Q: Which surface does the nanobody cover on this target, a LytR/AlgR family response regulator transcription factor from Collinsella?

The target sequence is: MLKIIACDDDVAFQDNLHRMINRWSAETGTAVDVALVTRGEDLLARHAASRADIIMLDMIMPLVNGMDTARELRQSDTAVRLVFLTSSPEFALESYEVRAFDYLLKPVTYERAAQLLDARDPACRPRLWHQEH

The starting nanobody is: EVQLVESGGGLVQAGGSLRLSCAASGFTFSSKFLTWYRQAPGKEREWVAAIFARGRAYYADSVKGRFTISRDNSKNTVYLQMNSLKPEDTAVYYCNVLVSLSRGGGEEYWGQGTQVTVSS

Computed backbone of the complex, before any changes:
């Protein structure tokens, strides 16, 4: 069971992303549990109640305050894969600060979403834990 | 070694209070969120509360307003203050943490649990 939380206030985008995740789940046989939220507070509450494997967080929404949400998350959880949802690649410095796993540029294609979901094994990208040794 | 040791459970009358403690060792406590779960006989384990490193706390609806989670980073201890206890709060209470692995991801650790029994 792969647990995913996506936080974005664009409902049409969220519905499309959810369809892509469900398609990937059907094609790969990997069970998914997807939570869609529109506020950073709801993302943190959902993650606290049921720890996600992947968090997809919109960085552009001013009401979500995506960077503050990412910082709060990373101060307490360095294991979850954090994926930025963005219209622009200009968030590179911010992604380093919060150790983002990857980006999904909008509009998201199925091929890009599937590629990211296929690489979900944390052993493949141990960015945060390299320094523990 | 990662260790979590719960204490403070016991028998209490409905309407009473208990304070649970979870003493932690073997990881960097101040940079993890800590979670309380509970399991009643014949039921699945259920989430109760969590507290983030900076003190932001979240609660299950069934305990909101009655329970308070807190942490003391100087003692590597997380607490659960349980007030206005009800018979349905009867359960074994577990402390839980996710600790980062050197090769990526994390590993979940559980304490042994402490029994809380609320009599009517």
């Amino acid at each position: 069971m792969l647990k995913i939380i996506a936080c974005d206030d664009d409902v049409a985008f969220q519905d499309n992303l959810h369809r892509m995740i469900n398609r990937w789940s059907a094609e790969t046989g990997t069970a998914v549990d997807v939570a869609l939220v529109t506020r950073g507070e709801d993302l943190l509450a959902r993650h606290a109640a049921s720890r996600a494997d992947i968090i997809m967080l919109d960085m552009i929404m001013p009401l979500v305050n995506g960077m503050d949400t990412a910082r709060e998350l990373r101060q307490s959880d360095t294991a979850v894969r954090l994926v930025f949802l963005t219209s622009s690649p200009e968030f590179a410095l911010e992604s380093y600060e919060v150790r983002a796993f990857d980006y999904l540029l909008k509009p998201v294609t199925y091929e890009r979403a599937a590629q990211l979901l296929d690489a979900r094994d944390p052993a493949c990208r141990p960015r945060l834990w390299h320094q523990e040794h | 070694e990662v260790q979590l040791v719960e204490s403070g459970g016991g028998l209490v009358q409905a309407g009473g209070s208990l304070r649970l403690s979870c003493a932690a060792s073997g990881f960097t406590f101040s940079s993890k969120f800590l979670t309380w779960y509970r399991q009643a006989p014949g039921k699945e384990r259920e989430w109760v509360a969590a507290i983030f490193a900076r003190g932001r706390a979240y609660y299950a609806d069934s305990v909101k307003g009655r329970f308070t989670i807190s942490r003391d980073n100087s003692k590597n201890t997380v607490y659960l203050q349980m007030n206005s206890l009800k018979p349905e709060d009867t359960a074994v209470y577990y402390c839980n943490v996710l600790v980062s692995l050197s090769r990526g991801g994390g590993e979940e650790y559980w304490g042994q649990g402490t029994q809380v029994t609320v009599s009517s």

A: It covers two helical stretches of the target, around Leu44 to Ala49 and Glu72 to Ser76, and the loops after them. The binder's Trp47, Phe52 and Tyr58 lie against the largely nonpolar first stretch, and its Phe33 spans both. The target's Arg51 meets the binder's Asn96, Leu98 and Glu108. Numbering runs sequentially along each chain, with no antibody scheme. All structures and outcomes here are computed predictions of the interface, not measurements.

Q: What happens when A53I in CDR2 is combined with N96D, L98W and G106Y in CDR3?

A: The candidate ranks far lower than the start, which stays the running best. Originally, the binder's Ala53 touches target Ser76, its Asn96 hydrogen-bonds to target Arg51, and its Leu98 rests against target Arg51 and Ala79. Its Gly106 only grazes that alanine. Three larger side chains may crowd the interface, but the candidate has no reliable docked position, and no one substitution can be blamed.

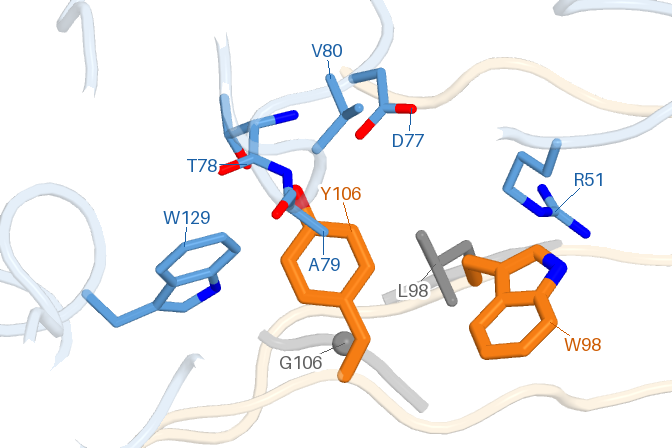
L98W and G106Y are laid onto the earlier pose near target Arg51 and Ala79, with old side chains gray, new ones orange and target residues blue. Dashes in these pictures mark polar contacts in a single prediction; the discussion ignores those that don't recur across predictions.

Q: What about G105D alone, in CDR3?

A: Predicted binding is greatly reduced. The binder's Gly105 hardly reaches target Ala79, so its contacts do not explain why the complex becomes uncertain. The loop may need glycine's flexibility, or tolerate a charge poorly there.

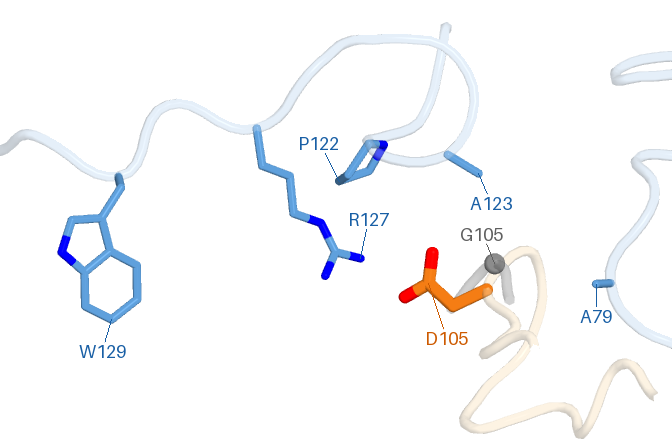
G105D is shown with target Ala79, Pro122, Ala123, Arg127 and Trp129.

Q: How does R56K in CDR2 fare?

A: It ranks higher and becomes the running best. The binder's Arg56 lies against target Leu44, whereas lysine forms a salt bridge with target Glu41. Both side chains are positive, so the gain probably comes from geometry, with the shorter lysine placing its charge nearer the carboxylate.

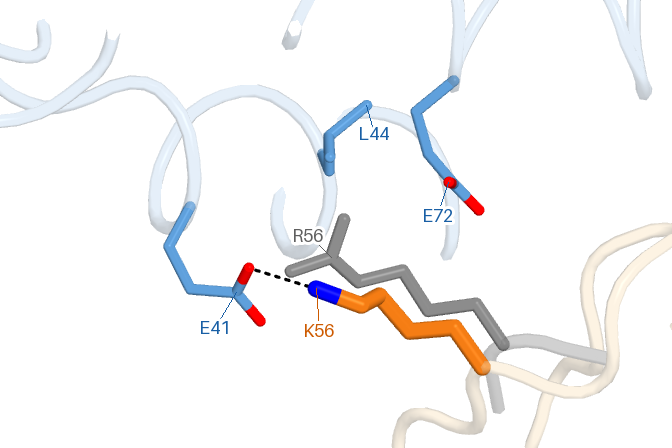
R56K is shown with target Glu41, Leu44 and Glu72.

Q: And Y58F, nearby in CDR2?

A: Predicted binding is essentially unchanged, and the substitution is not kept. Either ring covers target Glu41, Leu44, Ala45 and Ala48. Removing the hydroxyl costs a hydrogen bond to Glu41, and another between binder Thr35 and target Arg51 also disappears. This suggests that the ring's packing matters more than those bonds.

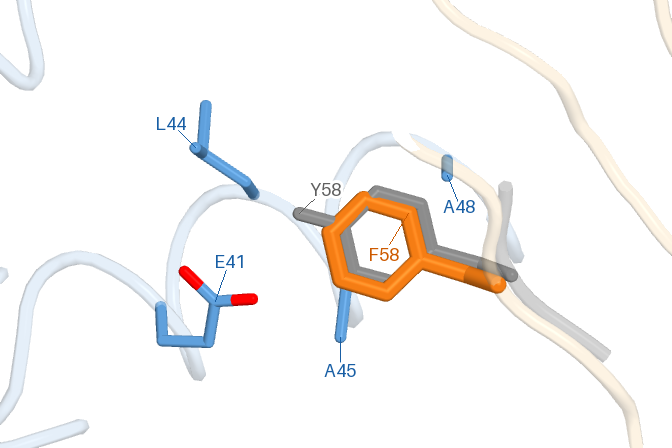
Y58F is shown with target Glu41, Leu44, Ala45 and Ala48.

Q: What does F33N do in CDR1?

A: It is strongly disfavored by the calculation, which no longer places the binder with confidence. The binder's Phe33 contacts target His47, Ala48, Arg51, Ser76 and Asp77, and shares a backbone hydrogen bond with Ser76. A small, polar asparagine probably cannot fill the space that the ring occupies between the two stretches.

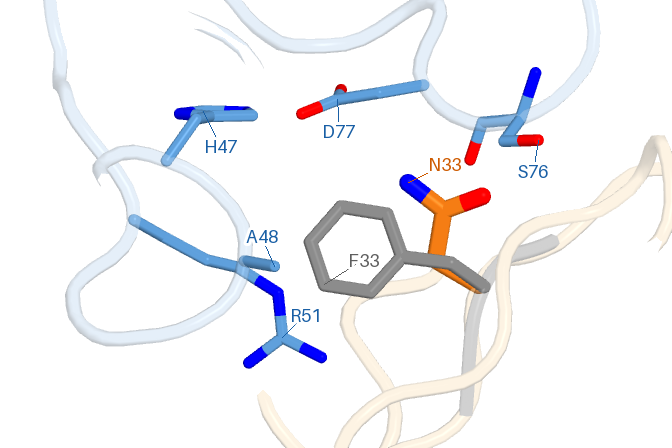
F33N is laid onto the earlier pose among target His47, Ala48, Arg51, Ser76 and Asp77.

Q: How about V97H in CDR3?

A: This ranks far lower too. The binder's Val97 has only marginal contact with target Arg51, and the histidine version yields no dependable complex. The contacts offer no explanation, though a larger polar ring could disturb the base of the loop.

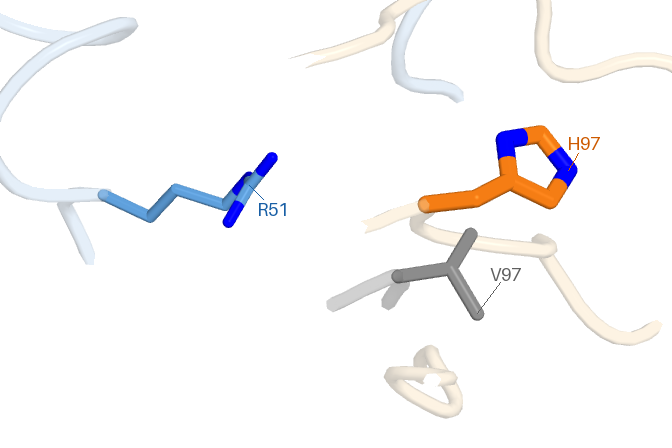
V97H is shown with target Arg51.

Q: What comes of F52Y in CDR2?

A: The modelled interaction gets stronger, and F52Y joins R56K in the running best. The ring still sits against target Leu44, Ala48 and Ser76, and now also hydrogen-bonds to the backbone of Leu44. Adding a polar anchor while keeping the aromatic packing appears to outweigh a lost contact between binder Phe33 and target Ala48.

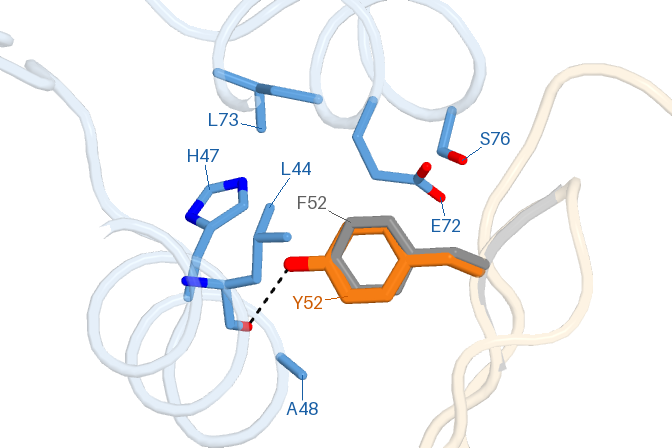
F52Y is shown with target Leu44, Ala48, Ser76 and their neighbors.

Q: What is the effect of Y58R?

A: It is computed to be very unfavorable, with no trustworthy binding arrangement. The binder's Tyr58 hydrogen-bonds to target Glu41 and covers target Leu44, Ala45 and Ala48. Arginine could in principle pair with the glutamate, but it lacks a broad nonpolar face. Since phenylalanine is tolerated, the ring seems to be what this patch needs.

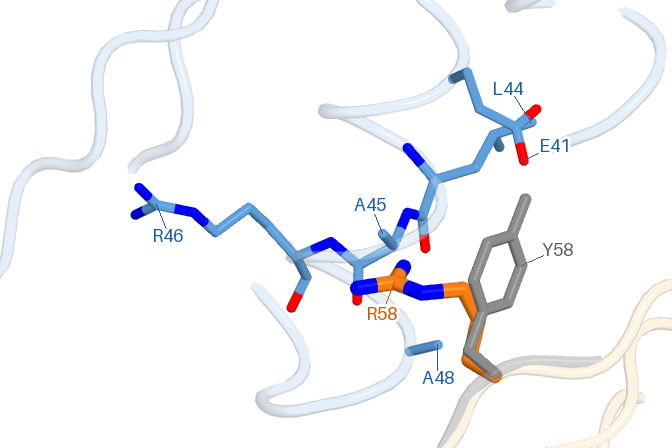
Y58R is laid onto the earlier pose near target Glu41, Leu44, Ala45 and Ala48.

Q: Suppose F33W, Y52E, Y58A and N96L come together, across all three CDRs?

A: Predicted binding falls sharply, and the binder's position becomes uncertain. The candidate removes both of the binder's tyrosine rings from target Leu44 and Ala48, drops the amide that bonds to target Arg51, and enlarges the ring beside target His47. Any of these could hurt, and their effects cannot be separated.

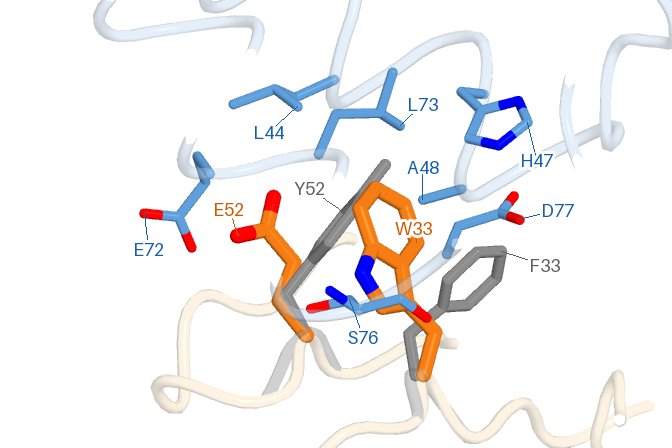
F33W and Y52E are laid onto the earlier pose near target Leu44, His47, Ala48 and Ser76.

Q: And F33Y and Y52F, with R103G and G105T in CDR3?

A: That set ranks far below the running best and gives no convincing complex. Y52F removes the hydroxyl that bonds to target Leu44, while F33Y adds one to the ring beside target Arg51. The binder's Arg103 and Gly105 only skim the target around Pro122 beforehand, so changing them might act through loop shape. The individual contributions are unknown.

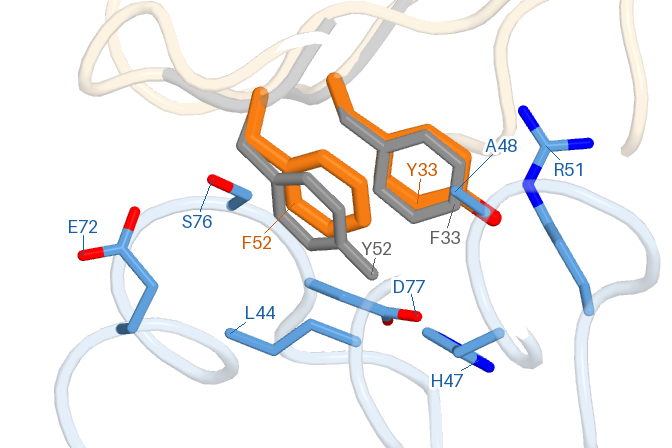
F33Y and Y52F are laid onto the earlier pose near target Leu44, His47, Arg51 and Ser76.

Q: What does F33Y do by itself?

A: The modelled interaction gets weaker. Tyrosine keeps the phenylalanine's contacts and adds a hydrogen bond to target Arg51. However, binder Leu98 loses its packing against target Ala79, as does binder Ser100 against target Thr78. Making room for the hydroxyl may shift CDR3, costing more than the new bond returns.

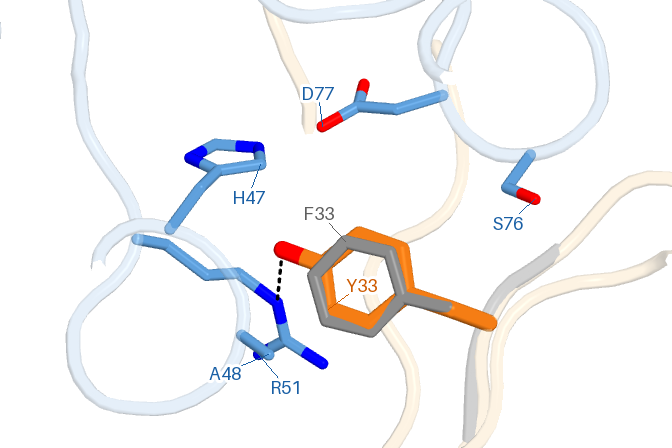
F33Y is shown with the old binder laid onto the new pose, near target His47, Arg51, Ser76 and Asp77.

Q: How does F33W fare alongside V97P, S100R and G104R in CDR3?

A: The calculation heavily disfavors it and finds no reliable placement. In the running best, binder Ser100 hydrogen-bonds to target Thr78 and the backbone of Ala79, while binder Val97 and Gly104 scarcely meet the target. Proline and two long arginines could reshape the loop, and tryptophan may overfill the space held by binder Phe33, but the cause is unresolved.

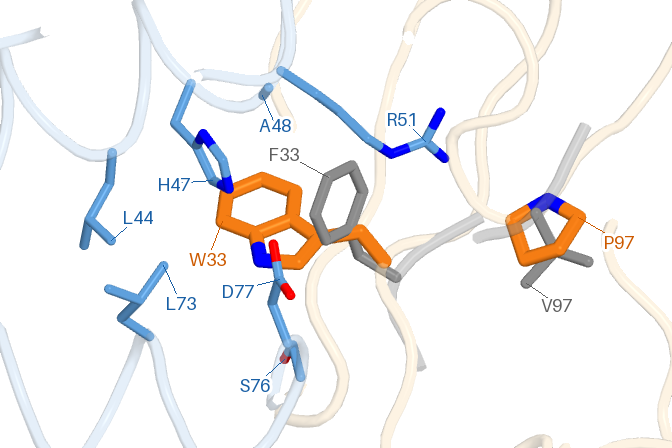
F33W and V97P are laid onto the earlier pose near target His47, Arg51, Ser76 and Asp77.

Q: What about A53V, R54S and Y58F in CDR2, with R103I in CDR3?

A: Predicted binding is improved, and all four substitutions enter the running best. The binder's Val53 keeps alanine's packing and backbone hydrogen bond with target Ser76. Its Ser54 hydrogen-bonds to target Glu72, replacing arginine's contact with target Gln75. Its Phe58 gives up target Glu41 but still covers the nonpolar patch.

In CDR3, the binder's Arg103 only brushes target Pro122 and Ala123, whereas Ile103 lies against target Arg74, Arg81 and Arg99. Isoleucine can plausibly pack along their hydrocarbon segments without the repulsion another arginine would meet. Binder Gly104 gains a backbone hydrogen bond with target Ala79, and binder Phe33 regains target Ala48. In exchange, the binder loses the hydrogen bonds from Thr35 to target Arg51 and from Ser100 to target Thr78, plus Leu98's contact with target Ala79. No single substitution can take the credit.

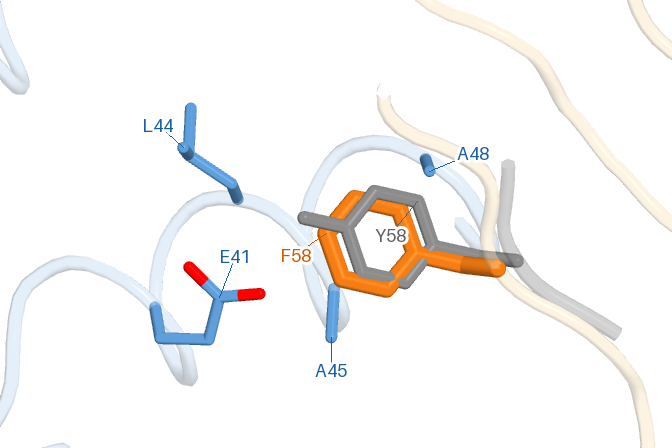
Y58F is shown with target Glu41, Leu44, Ala45 and Ala48.

Q: How does F33Y behave on this background?

A: It ranks far lower, and this time the binder has no well-defined position. In the running best, binder Phe33 is surrounded by target His47, Ala48, Arg51, Ser76 and Asp77. That fit may leave even less room for a hydroxyl, so a substitution's cost can depend on the rest of the design.

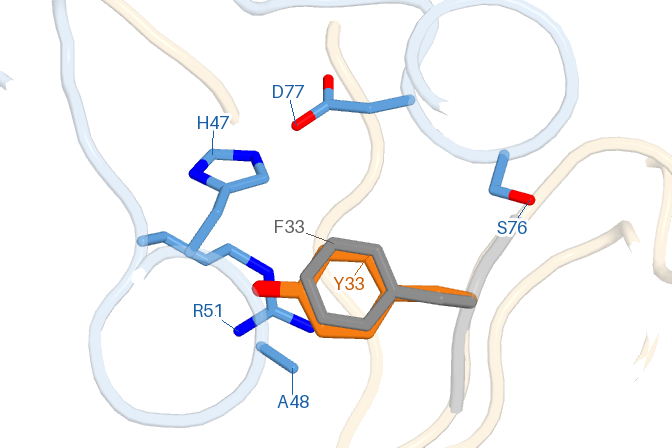
F33Y is laid onto the earlier pose among target His47, Ala48, Arg51, Ser76 and Asp77.

Q: What follows from K32N in CDR1?

A: The candidate ranks about level with the running best, so lysine stays. The binder's Lys32 hydrogen-bonds to target Thr78, while asparagine makes only glancing contact with target Gln75 and Ser76. That bond apparently contributes little.

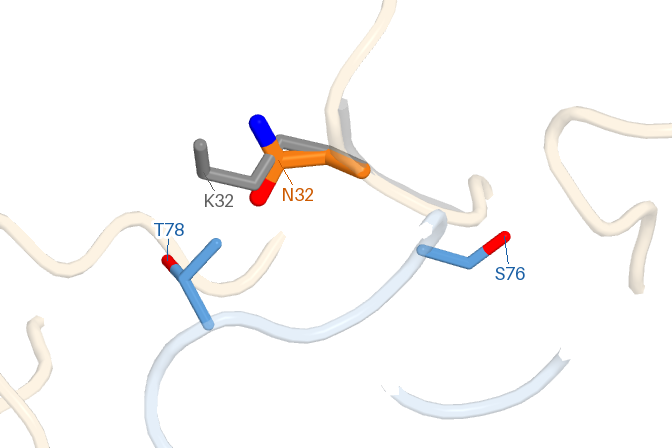
K32N is shown with target Ser76 and Thr78.

Q: And F33N, V53L, L98Q and E108Y, spread over the three CDRs?

A: Together they are computed to be highly unfavorable, leaving no credible docked model. The binder's Phe33 and Leu98 both lie against target Arg51, and its Glu108 forms a salt bridge there, so three partners of that arginine change at once. Leucine also adds bulk beside target Ser76. F33N alone is very damaging on an earlier background and might suffice here.

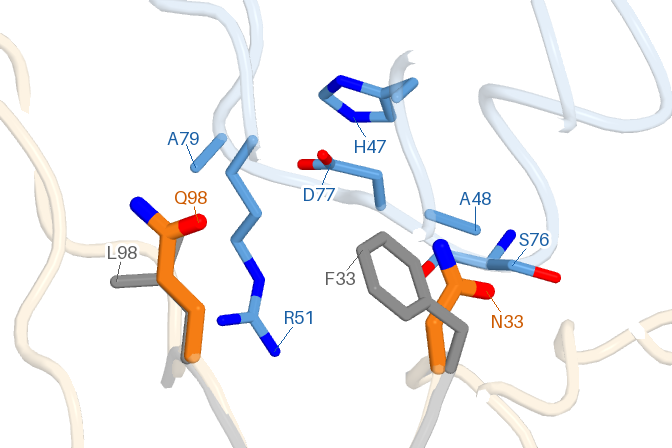
F33N and L98Q are laid onto the earlier pose near target His47, Arg51, Ser76 and Ala79.

Q: Which design is best overall?

A: It carries F52Y, A53V, R54S, R56K, Y58F and R103I. It ranks far higher than the start and has a confidently predicted interface, though whether it really binds is unknown.

Its sequence is: EVQLVESGGGLVQAGGSLRLSCAASGFTFSSKFLTWYRQAPGKEREWVAAIYVSGKAFYADSVKGRFTISRDNSKNTVYLQMNSLKPEDTAVYYCNVLVSLSIGGGEEYWGQGTQVTVSS

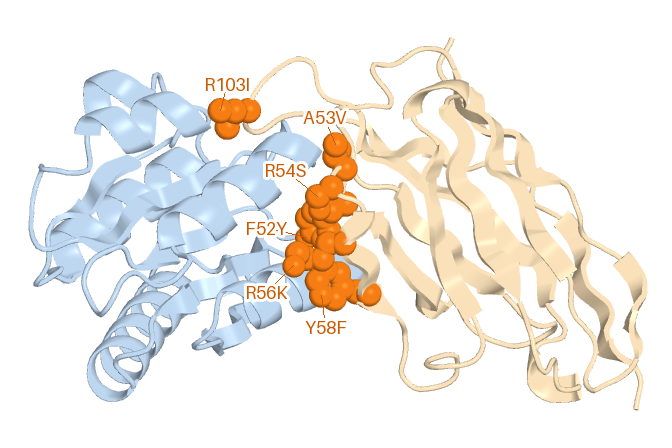
The whole final complex shows the target in pale blue and the binder in pale orange, with side chains that differ from the start as orange spheres.

Q: What does this target want from a binder?

A: The predictions favor an aromatic core over target Leu44, Ala48 and Ser76. On the binder, that means phenylalanine at 33, tyrosine at 52 to reach the target backbone, and either ring at 58, with Trp47 alongside. At the edge, they favor lysine at 56 to pair with target Glu41. Valine at 53, serine at 54 and isoleucine at 103 are supported only as part of a group. The best design also keeps Asn96, Leu98 and Glu108 around target Arg51, though none is tested alone.

The predictions argue against replacing the binder's Phe33, even with tyrosine, and against arginine at 58. They also disfavor histidine at 97 and aspartate at 105, so a CDR3 position with little target contact is not necessarily free to change. An extra hydrogen bond appears most useful when the surrounding packing largely survives.